# Designing a minibinder for an Ascarididae ANIS5 protein

The target is an ANIS5 cation-binding domain-containing protein from Ascarididae.

Target sequence: MWLKSALHTPHSRKMRTFIIITAVVATIYAAPQPQDESDPTFMKPSLSKLAGLMPKFLKEASEDARREFWQILRNNSNTIAETQSELQAWAARQGGEVQKDFENAGKKLKEMIESLNEAISQSSLSTEAKNAFSRLREIVSDGTQTFGEQIQKVVNYVQSLSEGTRQEMRNFLANAIKSAINNDN

Starting binder: DSSKEALIQFLQYLSEFYQLAEEYIRVLDDDDDDDEEEKEERKRAIEEALFDTYIMAQFPDVASD

Predicted starting complex, target first:
């Protein structure tokens, strides 16, 4: 029971154990209002939209394999690099379609990061906003830290940005989503 | 194409993560009056959402090769 193991360490209260859920992409496509702009301060994640979605390789894995996967991710003592190594070993132990689809997900993530970097470079974003995205990439690229440390660094860095820069970055991401949805080539 | 769908999903997670980070900053900056317990609950909820959203962006749901 994942709740029990999360409660056994002092830091588990701050790094709550979660079931990681793939975005509700199909729901977002069917409901073309990706954000509620009328209430910008309301940020209540909808677990019902996210429940039941998981990466394809996890859907293919056994219940025991899925539990092991989440235990590896929730180990806040490991760096991102150590976690990646353990997940690669986990995938190899599963073999078959699970391993294949896990490796495909990793390749796809790399491709998506490259596409995002290219979109930022070609954009009309200010120099300050482009630099901000570049700094976020540097923080995210450091595998010697834990996920919790990485998230904390991202939040701290965003806090250091001016409101104008933050708004520019927010608008860029919203527009990139709209463009990708509407561009059917 | 599944590549386009995966990119859209990735961008949506990034956008959601960024919005959560901004909300977290607003909670930290809130000179809130007398409700420290409510402030701590909001902080924890946002921290949980930040972790979930960040992890979900790392594992895109891709079509089989």
């Amino acid at each position: 029971m994942w709740l029990k193991s999360a409660l056994h360490t002092p830091h588990s209260r701050k790094m709550r154990t979660f079931i990681i859920i793939t975005a509700v992409v199909a729901t977002i496509y069917a409901a073309p209002q990706p954000q509620d702009e009328s209430d910008p301060t309301f940020m209540k994640p909808s677990l019902s939209k996210l429940a039941g979605l998981m990466p394809k390789f996890l859907k293919e894995a056994s219940e025991d394999a899925r539990r092991e996967f989440w235990q590896i991710l929730r180990n806040n003592s490991n760096t991102i690099a150590e976690t990646q190594s353990e997940l690669q070993a986990w995938a190899a132990r599963q073999g078959g379609e699970v391993q294949k689809d896990f490796e495909n997900a990793g390749k796809k993530l790399k491709e998506m990061i490259e596409s995002l970097n290219e979109a930022i470079s070609q954009s009309s974003l200010s120099t300050e906003a482009k630099n901000a995205f570049s700094r976020l990439r540097e923080i995210v690229s450091d595998g010697t830290q834990t996920f919790g440390e990485q998230i904390q660094k991202v939040v701290n860095y965003v806090q250091s940005l001016s409101e104008g820069t933050r708004q520019e970055m927010r608008n860029f991401l919203a527009n990139a989503i709209k463009s990708a949805i509407n561009n059917d080539n | 194409d599944s590549s386009k769908e995966a990119l859209i999903q990735f961008l949506q997670y990034l956008s959601e993560f960024y919005q959560l980070a901004e909300e977290y900053i607003r909670v930290l900056d809130d000179d809130d009056d007398d409700d420290e317990e409510e402030k701590e609950e909001r902080k924890r909820a946002i921290e949980e959402a930040l972790f979930d959203t960040y992890i979900m962006a790392q594992f895109p749901d891709v079509a089989s090769d």

All structures and outcomes here are unverified computational predictions, not measurements.

## The second helix and the tail

Does Y13→L + Y54→V + I55→V bind better or worse than the starting design? Neither; predicted binding is about the same, so the start is retained. Binder Y13 loses its contact with target A23. In the second helix, Y54 lay against target F147, Q150 and I151 and hydrogen-bonded to Q150, whereas valine only grazes I151. V55 keeps target L73 but loses F147. The binder shifts and also lets go of target K108. These losses do not explain the tie.

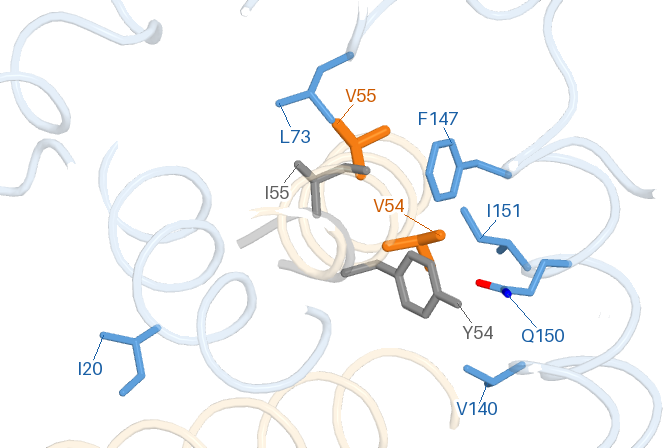
Binder Y54→V and I55→V near target L73, F147, Q150 and I151, with old side chains gray, new ones orange and target residues blue. Only one of the repeated predictions is pictured each time, with dashes for its possible hydrogen bonds; the text counts only contacts that most of the models share.

How does P60→D alter the interaction? It is predicted to weaken it, and the mutation is dropped. This proline in the binder's tail rests on target K108, L109 and M112; with aspartate, the model cannot place the binder reliably. A charge probably suits this largely nonpolar patch poorly, and the tail may miss proline's rigidity.

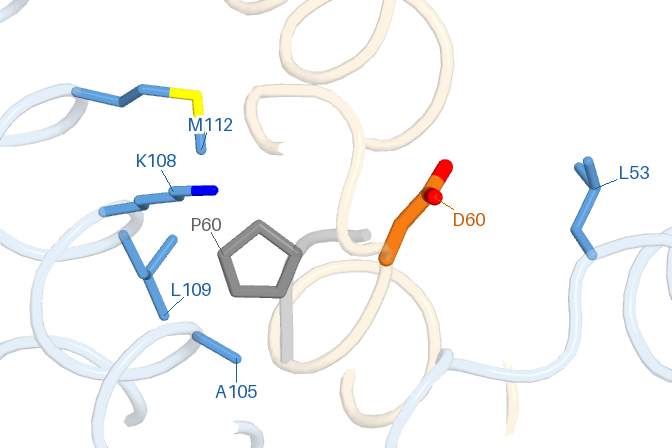
Binder P60→D beside target K108, L109 and M112.

What happens to binding with E5→Y + A6→Q + F59→N? Predicted binding decreases, no reliable complex emerges, and the start stays. In the binder's first helix, E5 had no lasting contact and A6 only brushed target K108 and M112. F59, in the tail, nestled against target P55, F57 and F69. Replacing that ring with a small polar amide is the likeliest cause, though it is not tested alone.

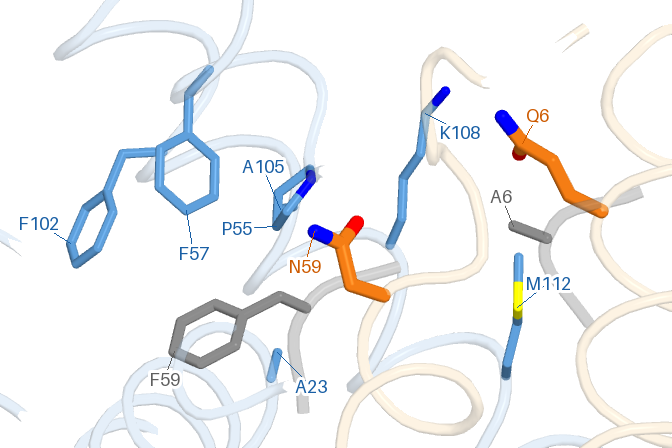
Binder F59→N and A6→Q with target P55, F57, K108 and M112.

## The start of the first helix

Does K4→I + V62→A make a weaker binder? Yes, in the prediction, so neither is kept. Binder K4 skimmed target A180 and the target's last few residues, while V62 in the tail leaned on target N104 and K108. Alanine offers less packing surface, and β-branched isoleucine is less at home in a helix. Either could matter, but the variant's placement is too uncertain to tell.

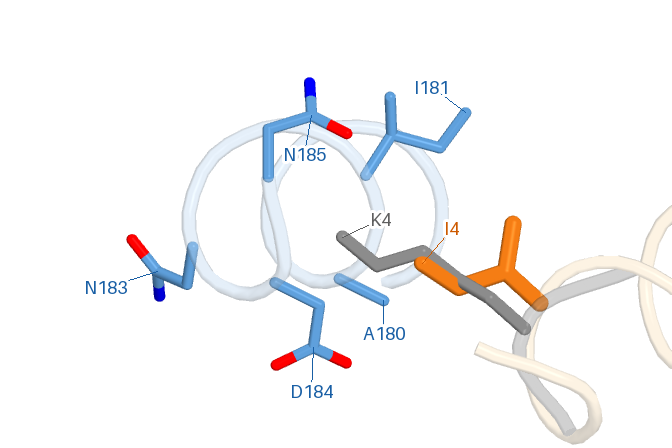
Binder K4→I near target A180, N183 and D184.

Is E5→R better, worse or a tie? Better, by prediction, and it becomes the best design so far. Neither side chain holds a steady contact with the target. The binder shifts, with F51 and Y54 leaving target I151 and P60 leaving target L109. The charge reversal might act at longer range, but the contacts do not account for the gain.

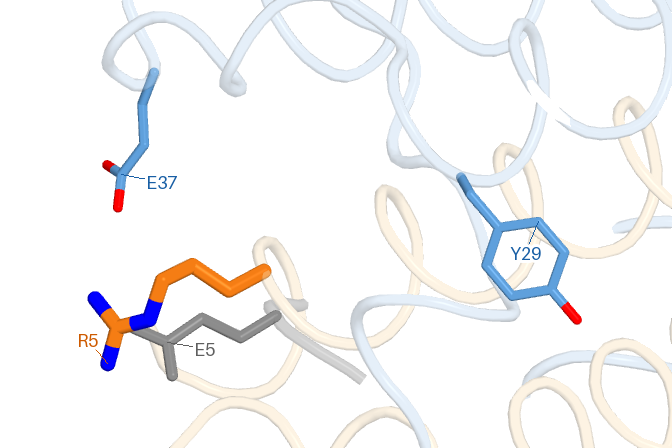
Binder E5→R with target Y29 and E37.

Should D1→S + L7→F + E47→R go forward? Yes; the predicted boost in binding is large, and all three join R5. Binder L7 touched target M112, and the larger phenylalanine reaches S115 as well. Position 1 stays free, and position 47, in the second helix, still only grazes target I151. As the binder resettles, its E22 packs against target R170. The ring's extra coverage and the loss of two acidic groups are both plausible contributors.

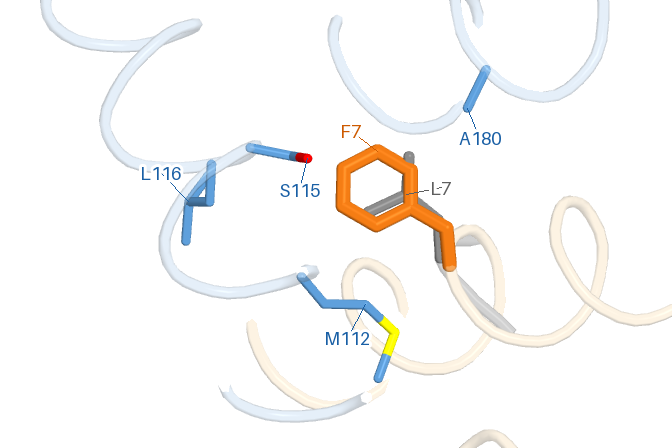
Binder L7→F beside target M112, S115 and L116.

## The middle of the first helix

Does L11→A bind better or worse than the best design so far? Far worse, the model predicts, and leucine stays. Binder L11 sits against target A176 and I177, and with alanine no dependable binding arrangement is found. A lone methyl group probably cannot fill the space, suggesting that this leucine is a hydrophobic anchor.

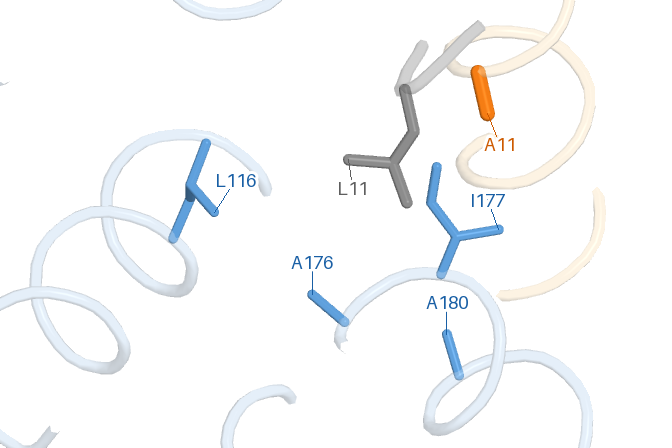
Binder L11→A near target A176, I177 and A180.

How does F10→L affect the interaction? The modelled interaction is diminished, so F10 remains. The binder's ring spans target L109, M112, I113 and L116, while leucine reaches only M112 and I113. The binder shifts, bringing its F7 onto target L116 and adding contacts elsewhere, but loosening its E22 from target R170. This broad nonpolar patch seems to need more surface than leucine supplies.

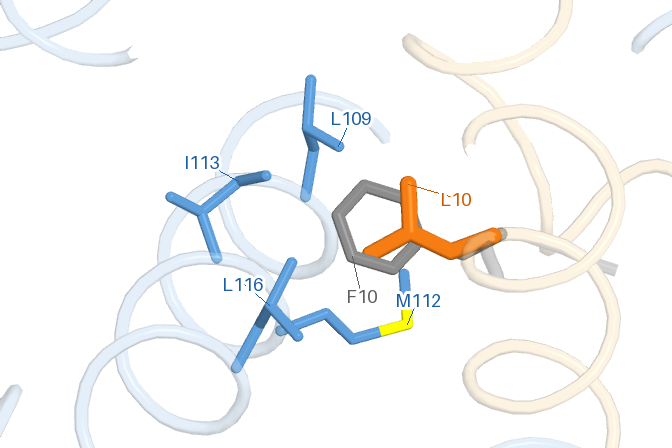
Binder F10→L against target L109, M112, I113 and L116.

What does A21→V + V62→T do to binding? Predicted binding increases, and both are carried forward. Binder A21 made no steady contact, but valine reaches target V154, V155 and V158. In the tail, V62 had been resting on target A105, while threonine only brushes K56 and K108. Filling a gap beside three nonpolar valines is the more appealing explanation, although the pair's effects cannot be separated.

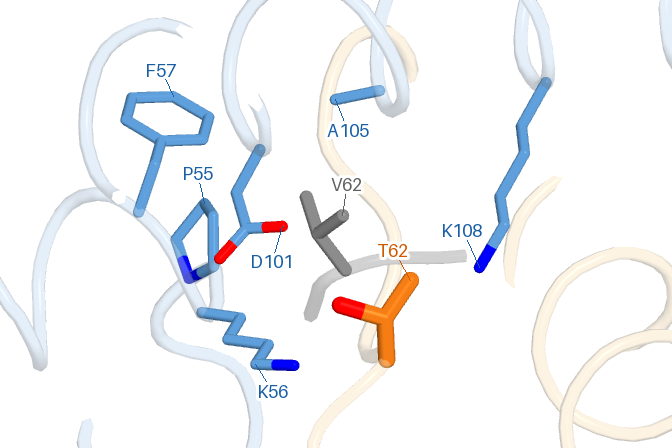
Binder V62→T near target K56, A105 and K108.

## The end of the second helix

Does Y13→V + I55→L + D65→Q weaken the binder? Yes, computed binding falls, and the variant is set aside. Binder position 13 has no steady contact either way, and terminal Q65 just reaches target K59. I55 touched target L73, but leucine does not. Valine kept that contact in the earlier tie, so β-branching may suit position 55, though both variants carry other mutations.

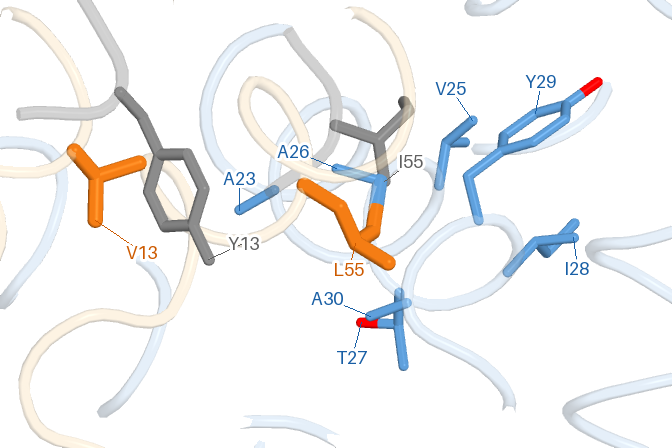
Binder I55→L and Y13→V, with target A23 and V25 through A30.

Is M56→Y better, worse or a tie? Worse, in the model, so methionine stays. Binder M56 lies against target L50 and L53. Tyrosine keeps both, adds K49, and hydrogen-bonds to the backbone of target K49 and L50. Added contacts evidently do not guarantee a gain. The binder shifts, perhaps because the rigid ring is harder to accommodate than a flexible chain.

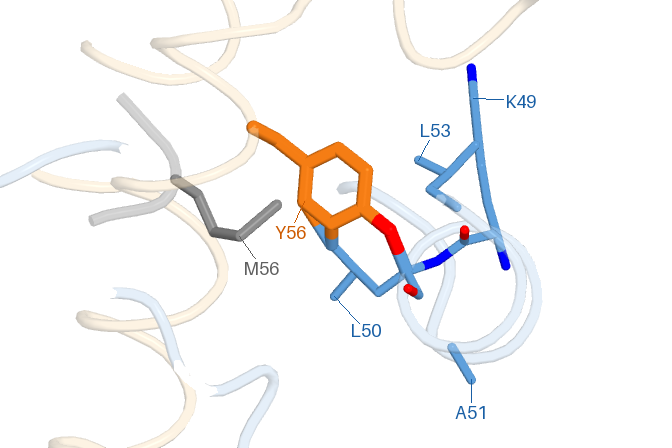
Binder M56→Y beside target K49, L50 and L53.

## The edges of the interface

Should K4→M go forward? It is optional, since predicted binding seems unaffected, and K4 is retained. The binder's lysine only skimmed target N183. Methionine settles against target A180 and D184, and the backbone of binder S1 gains a hydrogen bond to D184. Contacts so near both chain ends may be too mobile to add much.

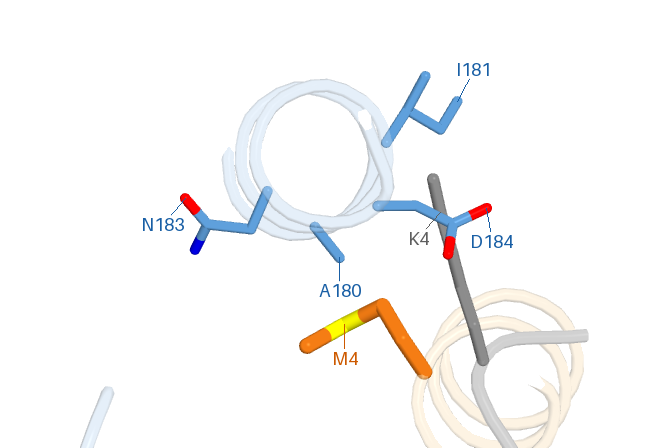
Binder K4→M near target A180, N183 and D184.

Does Q9→R + E41→R + M56→A bind better or worse? Neither; the prediction is about level, and the best design so far stands. Binder position 9 remains out of steady contact. E41, in the second helix, touched target R13, which the like-charged arginine does not. A56 loses target L53 and only grazes L50. Position 56 may tolerate trimming better than added bulk, unless the arginines mask a cost.

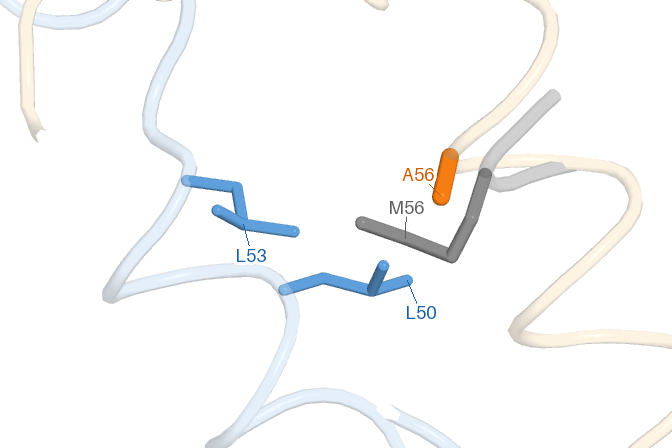
Binder M56→A beside target L50 and L53.

## The far end of the first helix

How does Y24→F change the interaction? It leaves predicted binding essentially unaltered, and Y24 stays. Both binder rings rest on target V155, and a shift brings binder A63 against target K59. The ring appears to supply the contact, with little help from the hydroxyl.

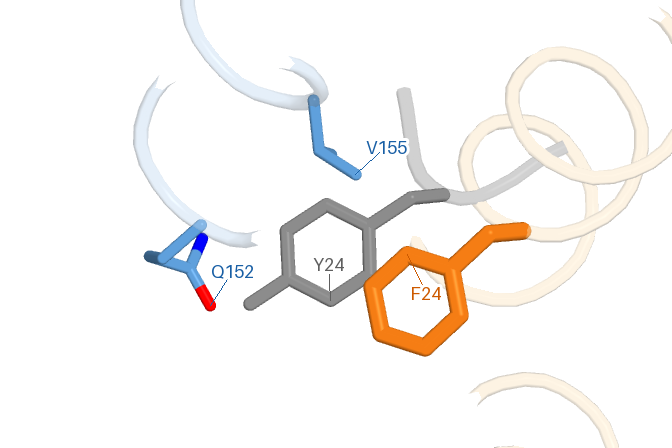
Binder Y24→F near target Q152 and V155.

What happens with Y18→L + D61→W + D65→W? Modelled binding stays put, and none is adopted. Binder Y18 covers target V158, R166, M169, R170 and L173 and hydrogen-bonds to the R166 backbone; leucine keeps only M169 and R170. The tail aspartates had no steady contacts, but W61 meets target L50, M54, P55 and W70, and W65 meets N104, A105 and K108. Gains in the tail may offset losses in the helix, so the tie does not show that Y18 is dispensable.

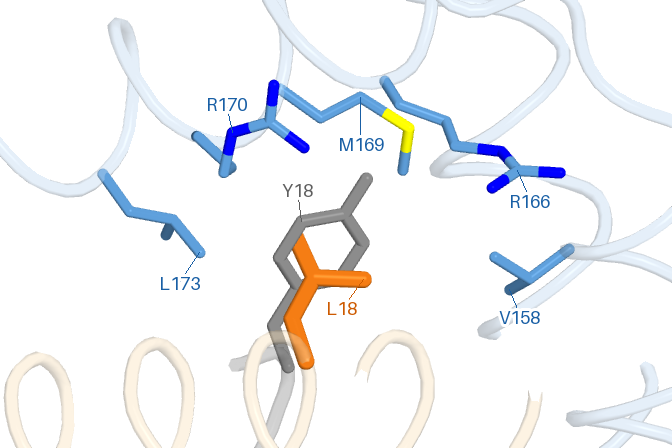
Binder Y18→L with target V158, R166, M169, R170 and L173.

Does E22→K + I25→V make a weaker binder? Yes, far weaker by prediction, with no trustworthy placement, so both are discarded. Binder E22 formed a salt bridge with target R170, despite lying near the like-charged E163. Lysine would turn that bridge into a repulsion. Binder I25 rested on target V158 and Q159, where valine would have less reach. The charge reversal is the stronger suspect, but it is not isolated.

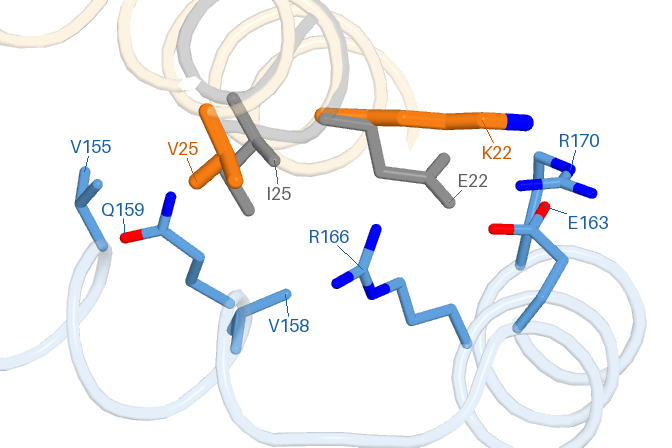
Binder I25→V and E22→K laid onto the earlier design's pose, near target V158, Q159, E163 and R170.

## What this target wants

The best design overall carries D1→S + E5→R + L7→F + A21→V + E47→R + V62→T. It is predicted to bind far better than the start, with a confidently modelled interface.

Final binder: SSSKRAFIQFLQYLSEFYQLVEEYIRVLDDDDDDDEEEKEERKRAIREALFDTYIMAQFPDTASD

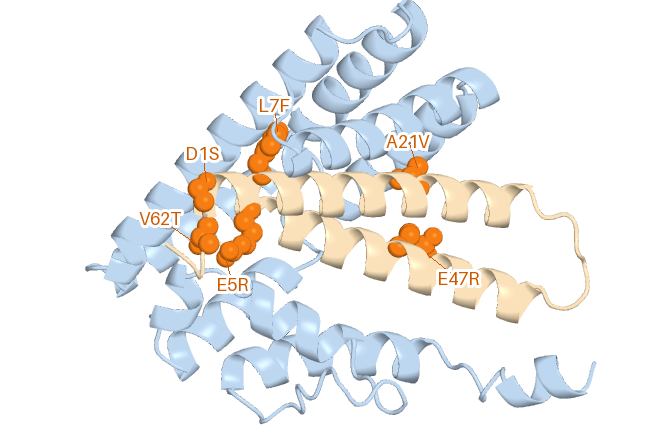
The final complex, with the target pale blue, the binder pale orange and side chains that differ from the start as orange spheres.

The predictions favor a well-filled hydrophobic face on the binder's first helix. The clearest evidence is for F10 across target L109, M112, I113 and L116, and L11 against target A176 and I177. Binder F7 near target M112 and V21 against the target's valines extend that face, though each arrived with other mutations. Further along, the modelled interface uses binder Y18 beside target M169 and L173, acidic E22 opposite target R170, either aromatic ring at 24, and I25 on target V158.

Beyond that helix, the predictions favor keeping binder P60 on target M112 and, less certainly, F59 by target F57 and F69, and a β-branched residue at 55 against target L73. Binder R5 is favored for reasons the contacts leave open.

They argue against shrinking binder positions 10 or 11, placing aspartate at 60 or tyrosine at 56, and probably against a positive charge facing target R170. Extra contacts at the margins bring no dependable predicted gain.